A binder for the CENP-V/GFA domain-containing protein from Paracoccaceae faced a site of mixed chemistry. A helical stretch of the target presented the nonpolar side chains M147, L150, L151 and W154, while nearby loops offered aromatic rings, exposed backbone and positive charges. The problem was to cover the oily surface without leaving polar groups buried and unpaired.

Target sequence: MTRITCPCGRTALDLTGPPILAATCHCTSCRTAAGQLAALPGALPVTDANGGTPYVLWRKDRAAVTRGAEGLREHKLTAKGSRRAVASCCNAPMYLEFKGGHWLSLYAARFDPPPPMQTRTMLMDAPPGSVPEDGIPGARRQSFGFMTKLLGAWAATGFRFFKMAPMPPLEEPR

The starting design was a helical minibinder of 65 residues: MKKLTPFQRKVLKAALENYKQYGEPLIAYIAVKVILGADIDDPKSYDDMKKIMDEIADELLEKLA

The predicted pose of the binder on its target:
Amino acid sequence: MTRITCPCGRTALDLTGPPILAATCHCTSCRTAAGQLAALPGALPVTDANGGTPYVLWRKDRAAVTRGAEGLREHKLTAKGSRRAVASCCNAPMYLEFKGGHWLSLYAARFDPPPPMQTRTMLMDAPPGSVPEDGIPGARRQSFGFMTKLLGAWAATGFRFFKMAPMPPLEEPR
Amino acid sequence: MKKLTPFQRKVLKAALENYKQYGEPLIAYIAVKVILGADIDDPKSYDDMKKIMDEIADELLEKLA
């Protein structure tokens, strides 16, 4: 069992089994959200030196909020989009959740230590020249390795879909 | 559409039905790309991926019925 926490420890998720994969996303939405979240009081950045956001993908049926669920707040870029769970005690993002997915994208910064990234995804959205072409596997879209691991994990759930508990919206600045 | 195993049909149908229900393109696009080996240009963005899936999902679901 692996536990991840917000920086102050008041919010925790317990994780069972292995991760699906560790991937850094360069999509526009992740970059925009990272900027918004970094502006929260006391927040630490979640991006790497290239502007990507490192995530560890984990099956939703193998992840549970075991401490501090009452302090989680929802951050959304759009009303219909994915949501990010933010631990309001530290203004620390814990996970990104897509609608209808079988996985959470856990912020790698919550792990101690953060695991090494296996790939970069969505390089089509990365600003030109922002990511070196020096041997770290990356794809303009999703690599076959990424795709097969994600589908394999979904098959392992029995092709089920899961949803984390609802949470109040993150308090907006005045 | 190419010949699919019963397992491939199940995965693809489930992925497309999920897309219709939730509007999230990622798993559906991945399933189409991996299972069908579709000769589709890479999406320019996440929004482009959704546009691609909007164009093909109903037709594929019909063929899988």

All structures here were modelled, and every verdict on binding was a prediction drawn from them, not a measurement.

In round 1, variant Y22H had a predicted target affinity similar to that of the starting design. Y22, in the binder's first helix, had rested against target K99 and G100, whereas histidine only grazed target F161. The tyrosine's contacts seemed to be worth little, and the starting design remained the running best.

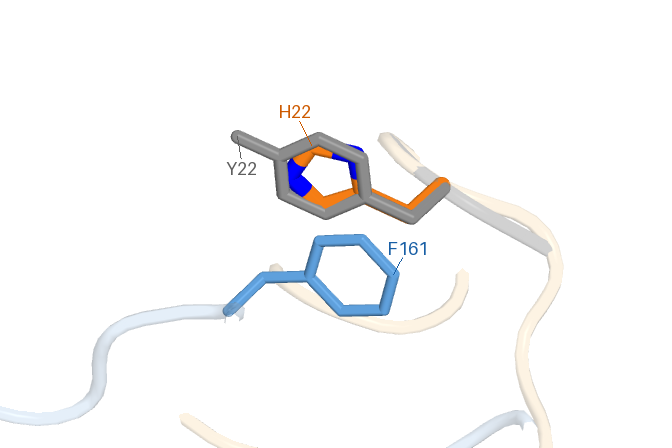
Y22H near target F161, with the old binder laid onto the new pose, the old side chain gray, the new one orange and the target residue blue. Dashes in these pictures mark polar contacts in a single prediction; a bond that most other predictions lack is treated as absent in the text.

Once I27Y was introduced in round 2, the predicted interaction weakened. I27, in the binder's second helix, had nestled among target H102, L150, L151 and W154. The variant could not be placed reliably, perhaps because the ring was too large for that space, and isoleucine stayed.

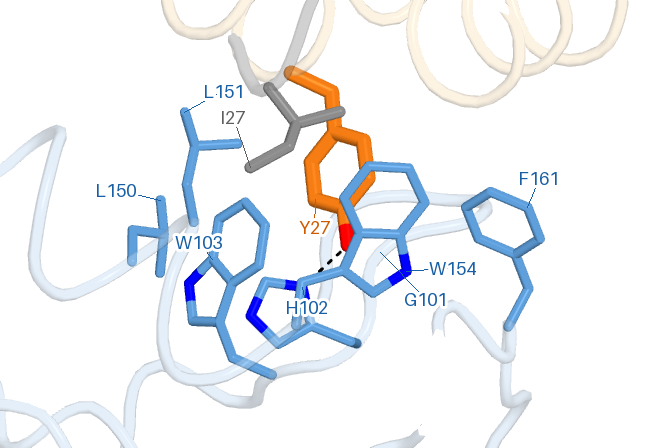
I27Y among target H102, W103, L150, L151 and W154.

For predicted binding, P43I in round 3 was inconsequential. This binder loop proline had only brushed target M124 and R141, while isoleucine lay against R141 and made a backbone hydrogen bond to it. The added contacts brought no evident advantage, and the substitution was dropped.

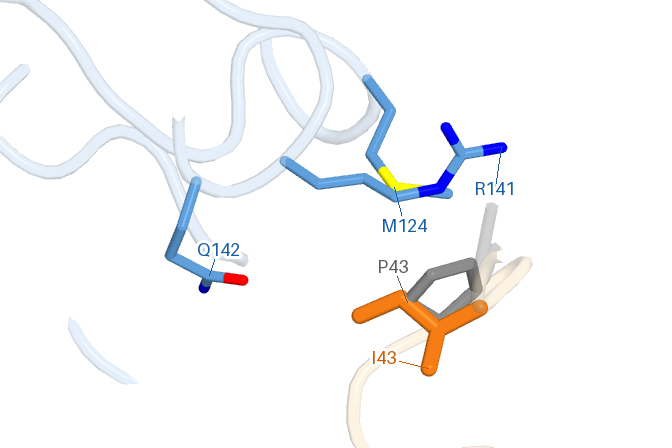
P43I beside target M124, R141 and Q142.

In round 4, variant Y46D had a higher predicted affinity than the running best, and replaced it. Y46, in the binder's third helix, had leaned on target M122; aspartate scarcely reached target S29. Elsewhere, binder K10 and A14 gained contact with target F159, and binder A31 with target L151, although binder D42 lost its salt bridge to target R141. Removing the bulky ring may have let the other helices settle onto the nonpolar surface.

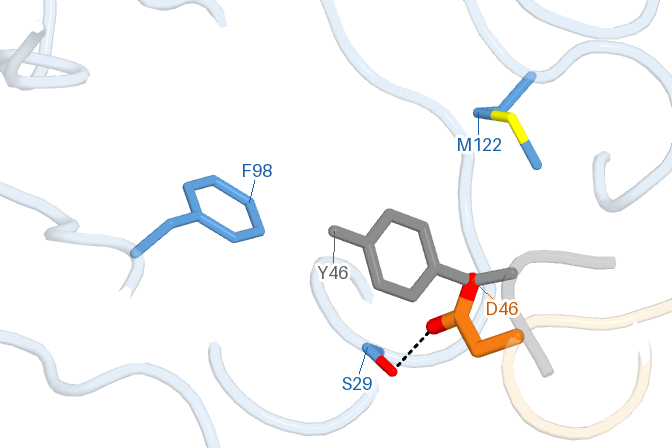
Y46D with target S29, F98 and M122.

Once I27N and I30M were introduced into the second helix in round 5, the predicted interaction strengthened, and both were kept. The binder shifted on the target. Its N27 gave up the target leucines, stayed against W154 and formed a hydrogen bond to H102. Its M30 reached target W103 and L150 as well as M147 and L151, which I30 had already touched. A long, flexible side chain plausibly suited this uneven hydrophobic patch, but the round could not apportion the credit.

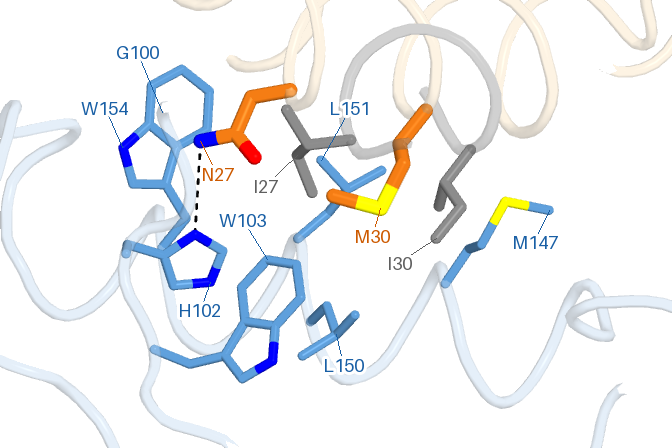
I27N and I30M against target H102, W103, M147, L150, L151 and W154.

For predicted binding, the pairing of Y22F and E24L in round 6 was harmful. Binder position 22 lost its hold on target F161. In the adjoining binder loop, L24 kept the glutamate's contacts with target G100 and F161 but not with K99. Removing an acid beside a lysine was one possible cost, and the lost ring contact another.

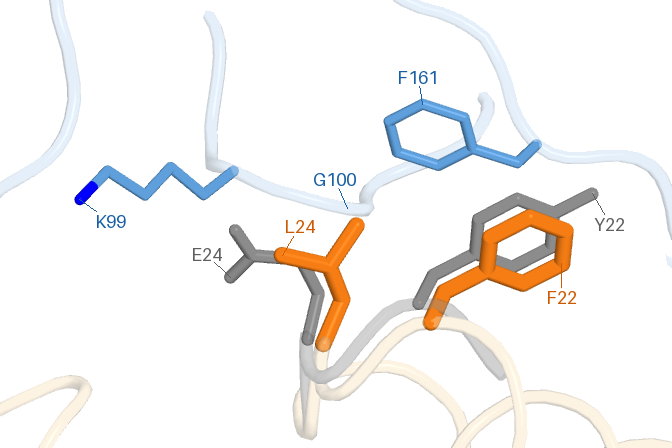
Y22F and E24L near target K99, G100 and F161.

In round 7, the variant carrying Y22K and A31M had a much lower predicted affinity than the running best. Lysine still touched target F161, and M31, in the binder's second helix, added target W154 to alanine's contact with L151. Binder K10 parted from target F159, but the contacts did not account for so large a decline.

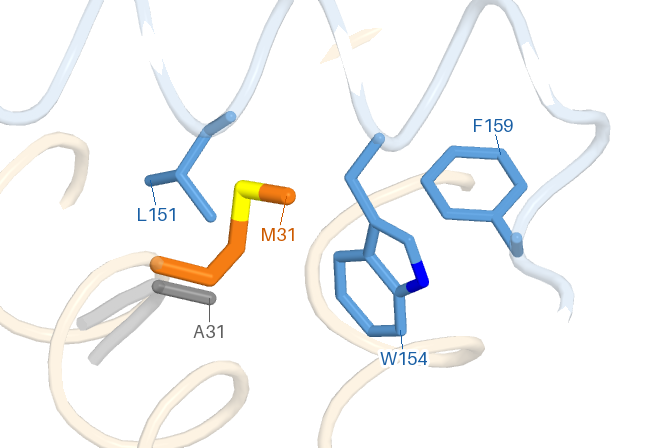
A31M beside target L151, W154 and F159.

Once N27W and D46W were introduced in round 8, the predicted interaction weakened sharply, and no dependable binding geometry emerged. Binder N27 had hydrogen-bonded to target H102, whereas binder D46 had lacked a regular partner. Crowding at position 27 would agree with the earlier tyrosine result, though either tryptophan could have contributed.

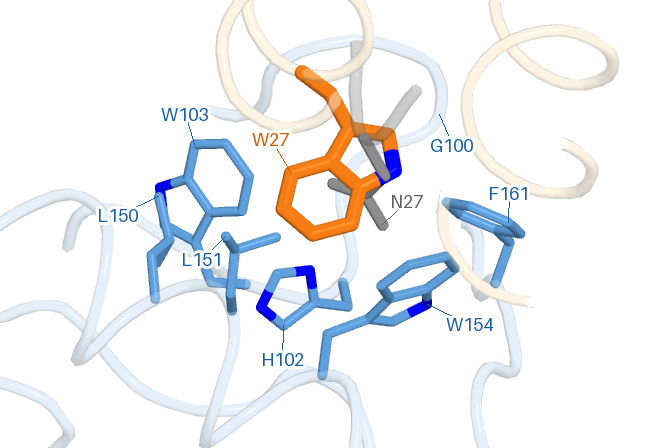
N27W among target H102, W103, L150, L151 and W154.

For predicted binding, Y22H in round 9 was beneficial, and it joined the running best. Both rings lay against target F161, so the contacts alone did not explain the gain. The same substitution had been neutral in round 1, when tyrosine faced target K99 and G100, which suggested that its value depended on how the binder was seated.

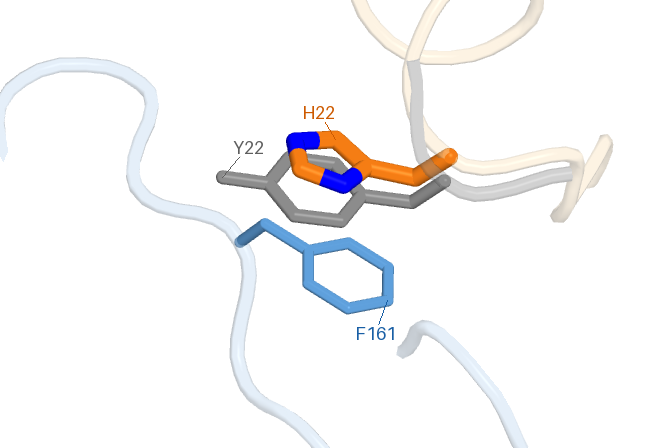
Y22H against target F161.

In round 10, variant H22T had a lower predicted affinity than the running best. Threonine made no lasting contact with the target, probably because its short, branched side chain could not reach F161 as histidine had.

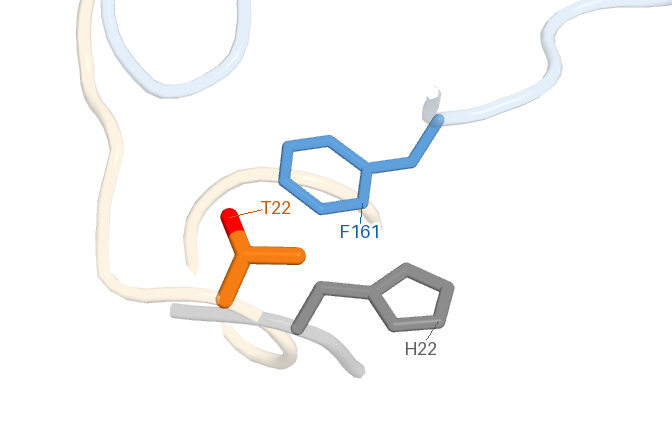
H22T near target F161.

Once A15F and E24Q were introduced in round 11, the predicted interaction weakened greatly, and the binder's placement became uncertain. A15, in the binder's first helix, had sat against target W154, where a phenyl ring may have lacked room. Binder E24 had by now formed a salt bridge with target K99, which neutral glutamine could not reproduce. The two effects could not be separated.

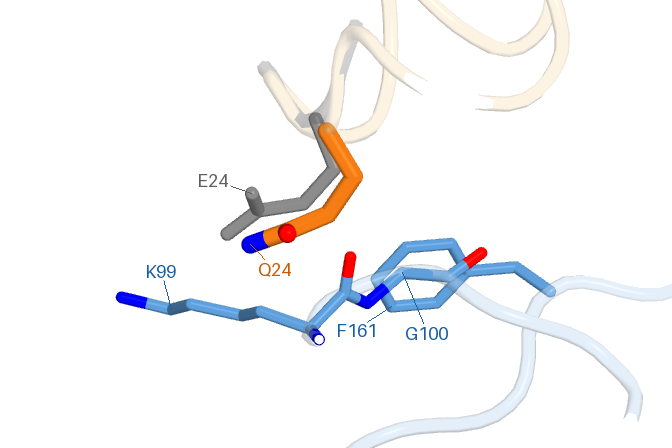
E24Q near target K99, G100 and F161, with the variant laid onto the earlier design's pose.

For predicted binding, the reversion N27I in round 12 made little difference, and asparagine was retained. Isoleucine still met target W154, but the hydrogen bond to target H102 disappeared, as did the bridge from binder E24 to target K99. Neither polar link therefore appeared indispensable, and M30 became the likelier source of the gain in round 5.

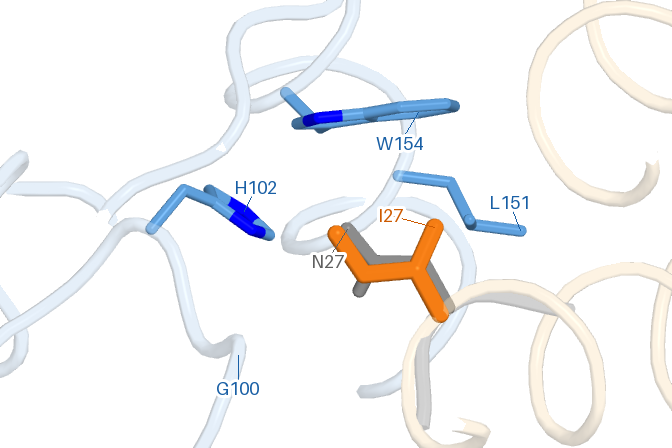
N27I with target G100, H102, L151 and W154.

In round 13, variant H22L had a far lower predicted affinity than the running best. Leucine preserved the contact with target F161, while binder E24 lost its bridge to target K99. That loss had been tolerated in round 12, so it was an incomplete explanation. Merely touching F161 was apparently insufficient, and histidine's compact, polar ring may have fitted the surroundings better.

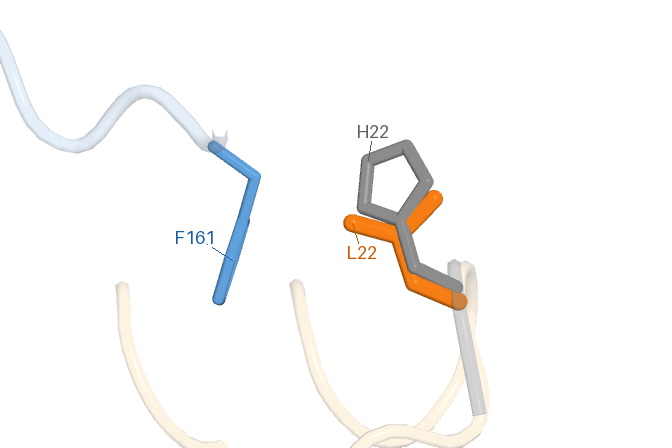
H22L against target F161.

Once E24D and A31V were introduced in round 14, the predicted interaction weakened severely, leaving no trustworthy model of the complex. Aspartate kept the charge but had less reach toward target K99, G100 and F161. Valine added branching where alanine had fitted against target L151. Either of these seemingly conservative changes might have upset the fit.

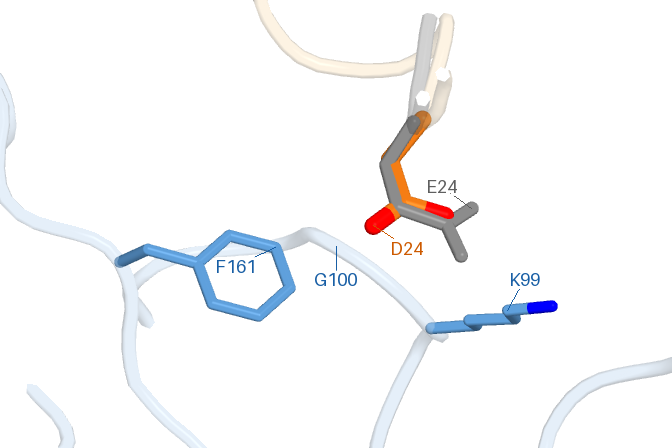
E24D near target K99, G100 and F161.

For predicted binding, A14I together with E24Y in round 15 was detrimental. In the binder's first helix, isoleucine met target F159 as alanine had, although binder K10 lost contact with that ring. Tyrosine covered target K99, G100 and F161 but could form no salt bridge. The result fitted a preference for glutamate without isolating it.

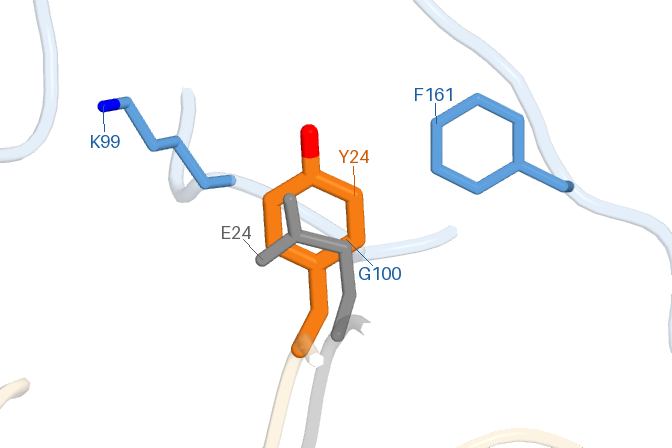
E24Y beside target K99, G100 and F161.

In round 16, variant L26Y had a much lower predicted affinity than the running best. Both side chains, in the binder's second helix, touched target W103, and binder V34 even gained contact with target F144. The contacts left the decline unexplained, though a rigid ring bearing a hydroxyl may have been awkward to accommodate.

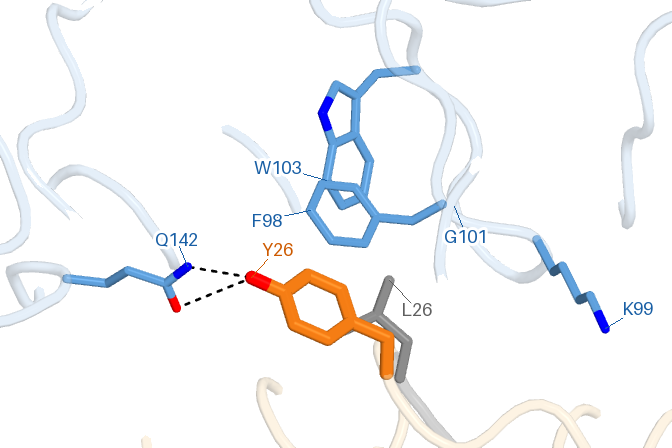
L26Y among target F98, K99, G101, W103 and Q142.

Once F7Y and L26I were introduced in round 17, the predicted interaction persisted essentially unaltered, and neither was adopted. F7, in the binder's first helix, had rested on target A155, while tyrosine only skimmed A155 and G152. Binder I26 kept target W103 and added F98. Unless opposing effects had cancelled, position 26 tolerated another aliphatic residue of the same size.

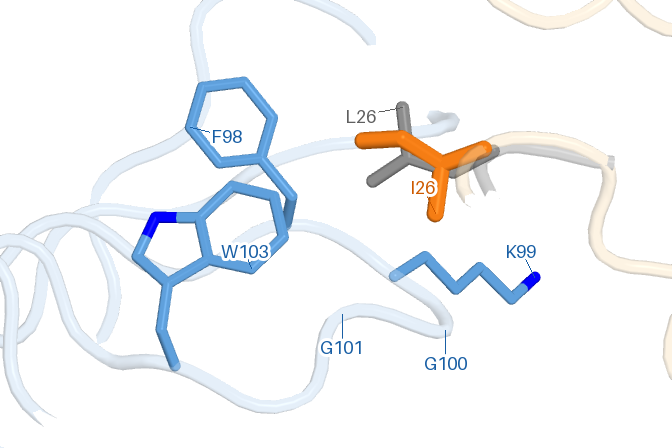
L26I with target F98, K99, G100, G101 and W103.

For predicted binding, A14M in round 18 was inconsequential, and alanine stayed. Methionine touched the same target residue, F159, and its extra length found no new partner.

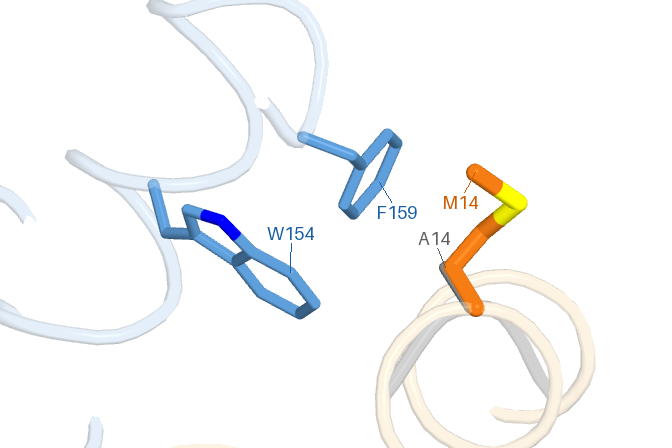
A14M near target W154 and F159.

The best design overall was the one reached in round 9. It carried Y22H, I27N, I30M and Y46D, had a confidently modelled interface, and was predicted to bind far better than the starting design.

Final sequence: MKKLTPFQRKVLKAALENYKQHGEPLNAYMAVKVILGADIDDPKSDDDMKKIMDEIADELLEKLA

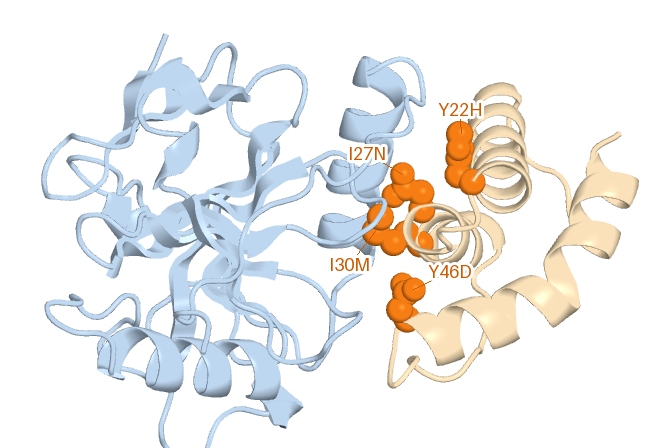
The whole final complex, with the target pale blue, the binder pale orange and the side chains that differ from the start as orange spheres.

The predictions favored a binder that covered the target's nonpolar surface with two helices. In the first, binder K10, V11 and A14 gathered around target F159, while binder A15 and N18 met target W154. In the second, a flexible methionine at position 30 spanned target W103, M147, L150 and L151, supported by an aliphatic residue at 26 and by binder A31 and V34. Position 27 accepted a medium-sized side chain, either asparagine or isoleucine. Toward the target's loops, the preferred arrangement was histidine at 22 against target F161 and glutamate at 24 beside target K99, with binder D42 paired to target R141 and aspartate in place of tyrosine at 46.

The predictions disfavored large aromatic residues at binder positions 26 and 27, and threonine or leucine at 22. Enlarging binder A15 or A31 and replacing binder E24 also accompanied losses in predicted binding, although those warnings rested only on paired substitutions.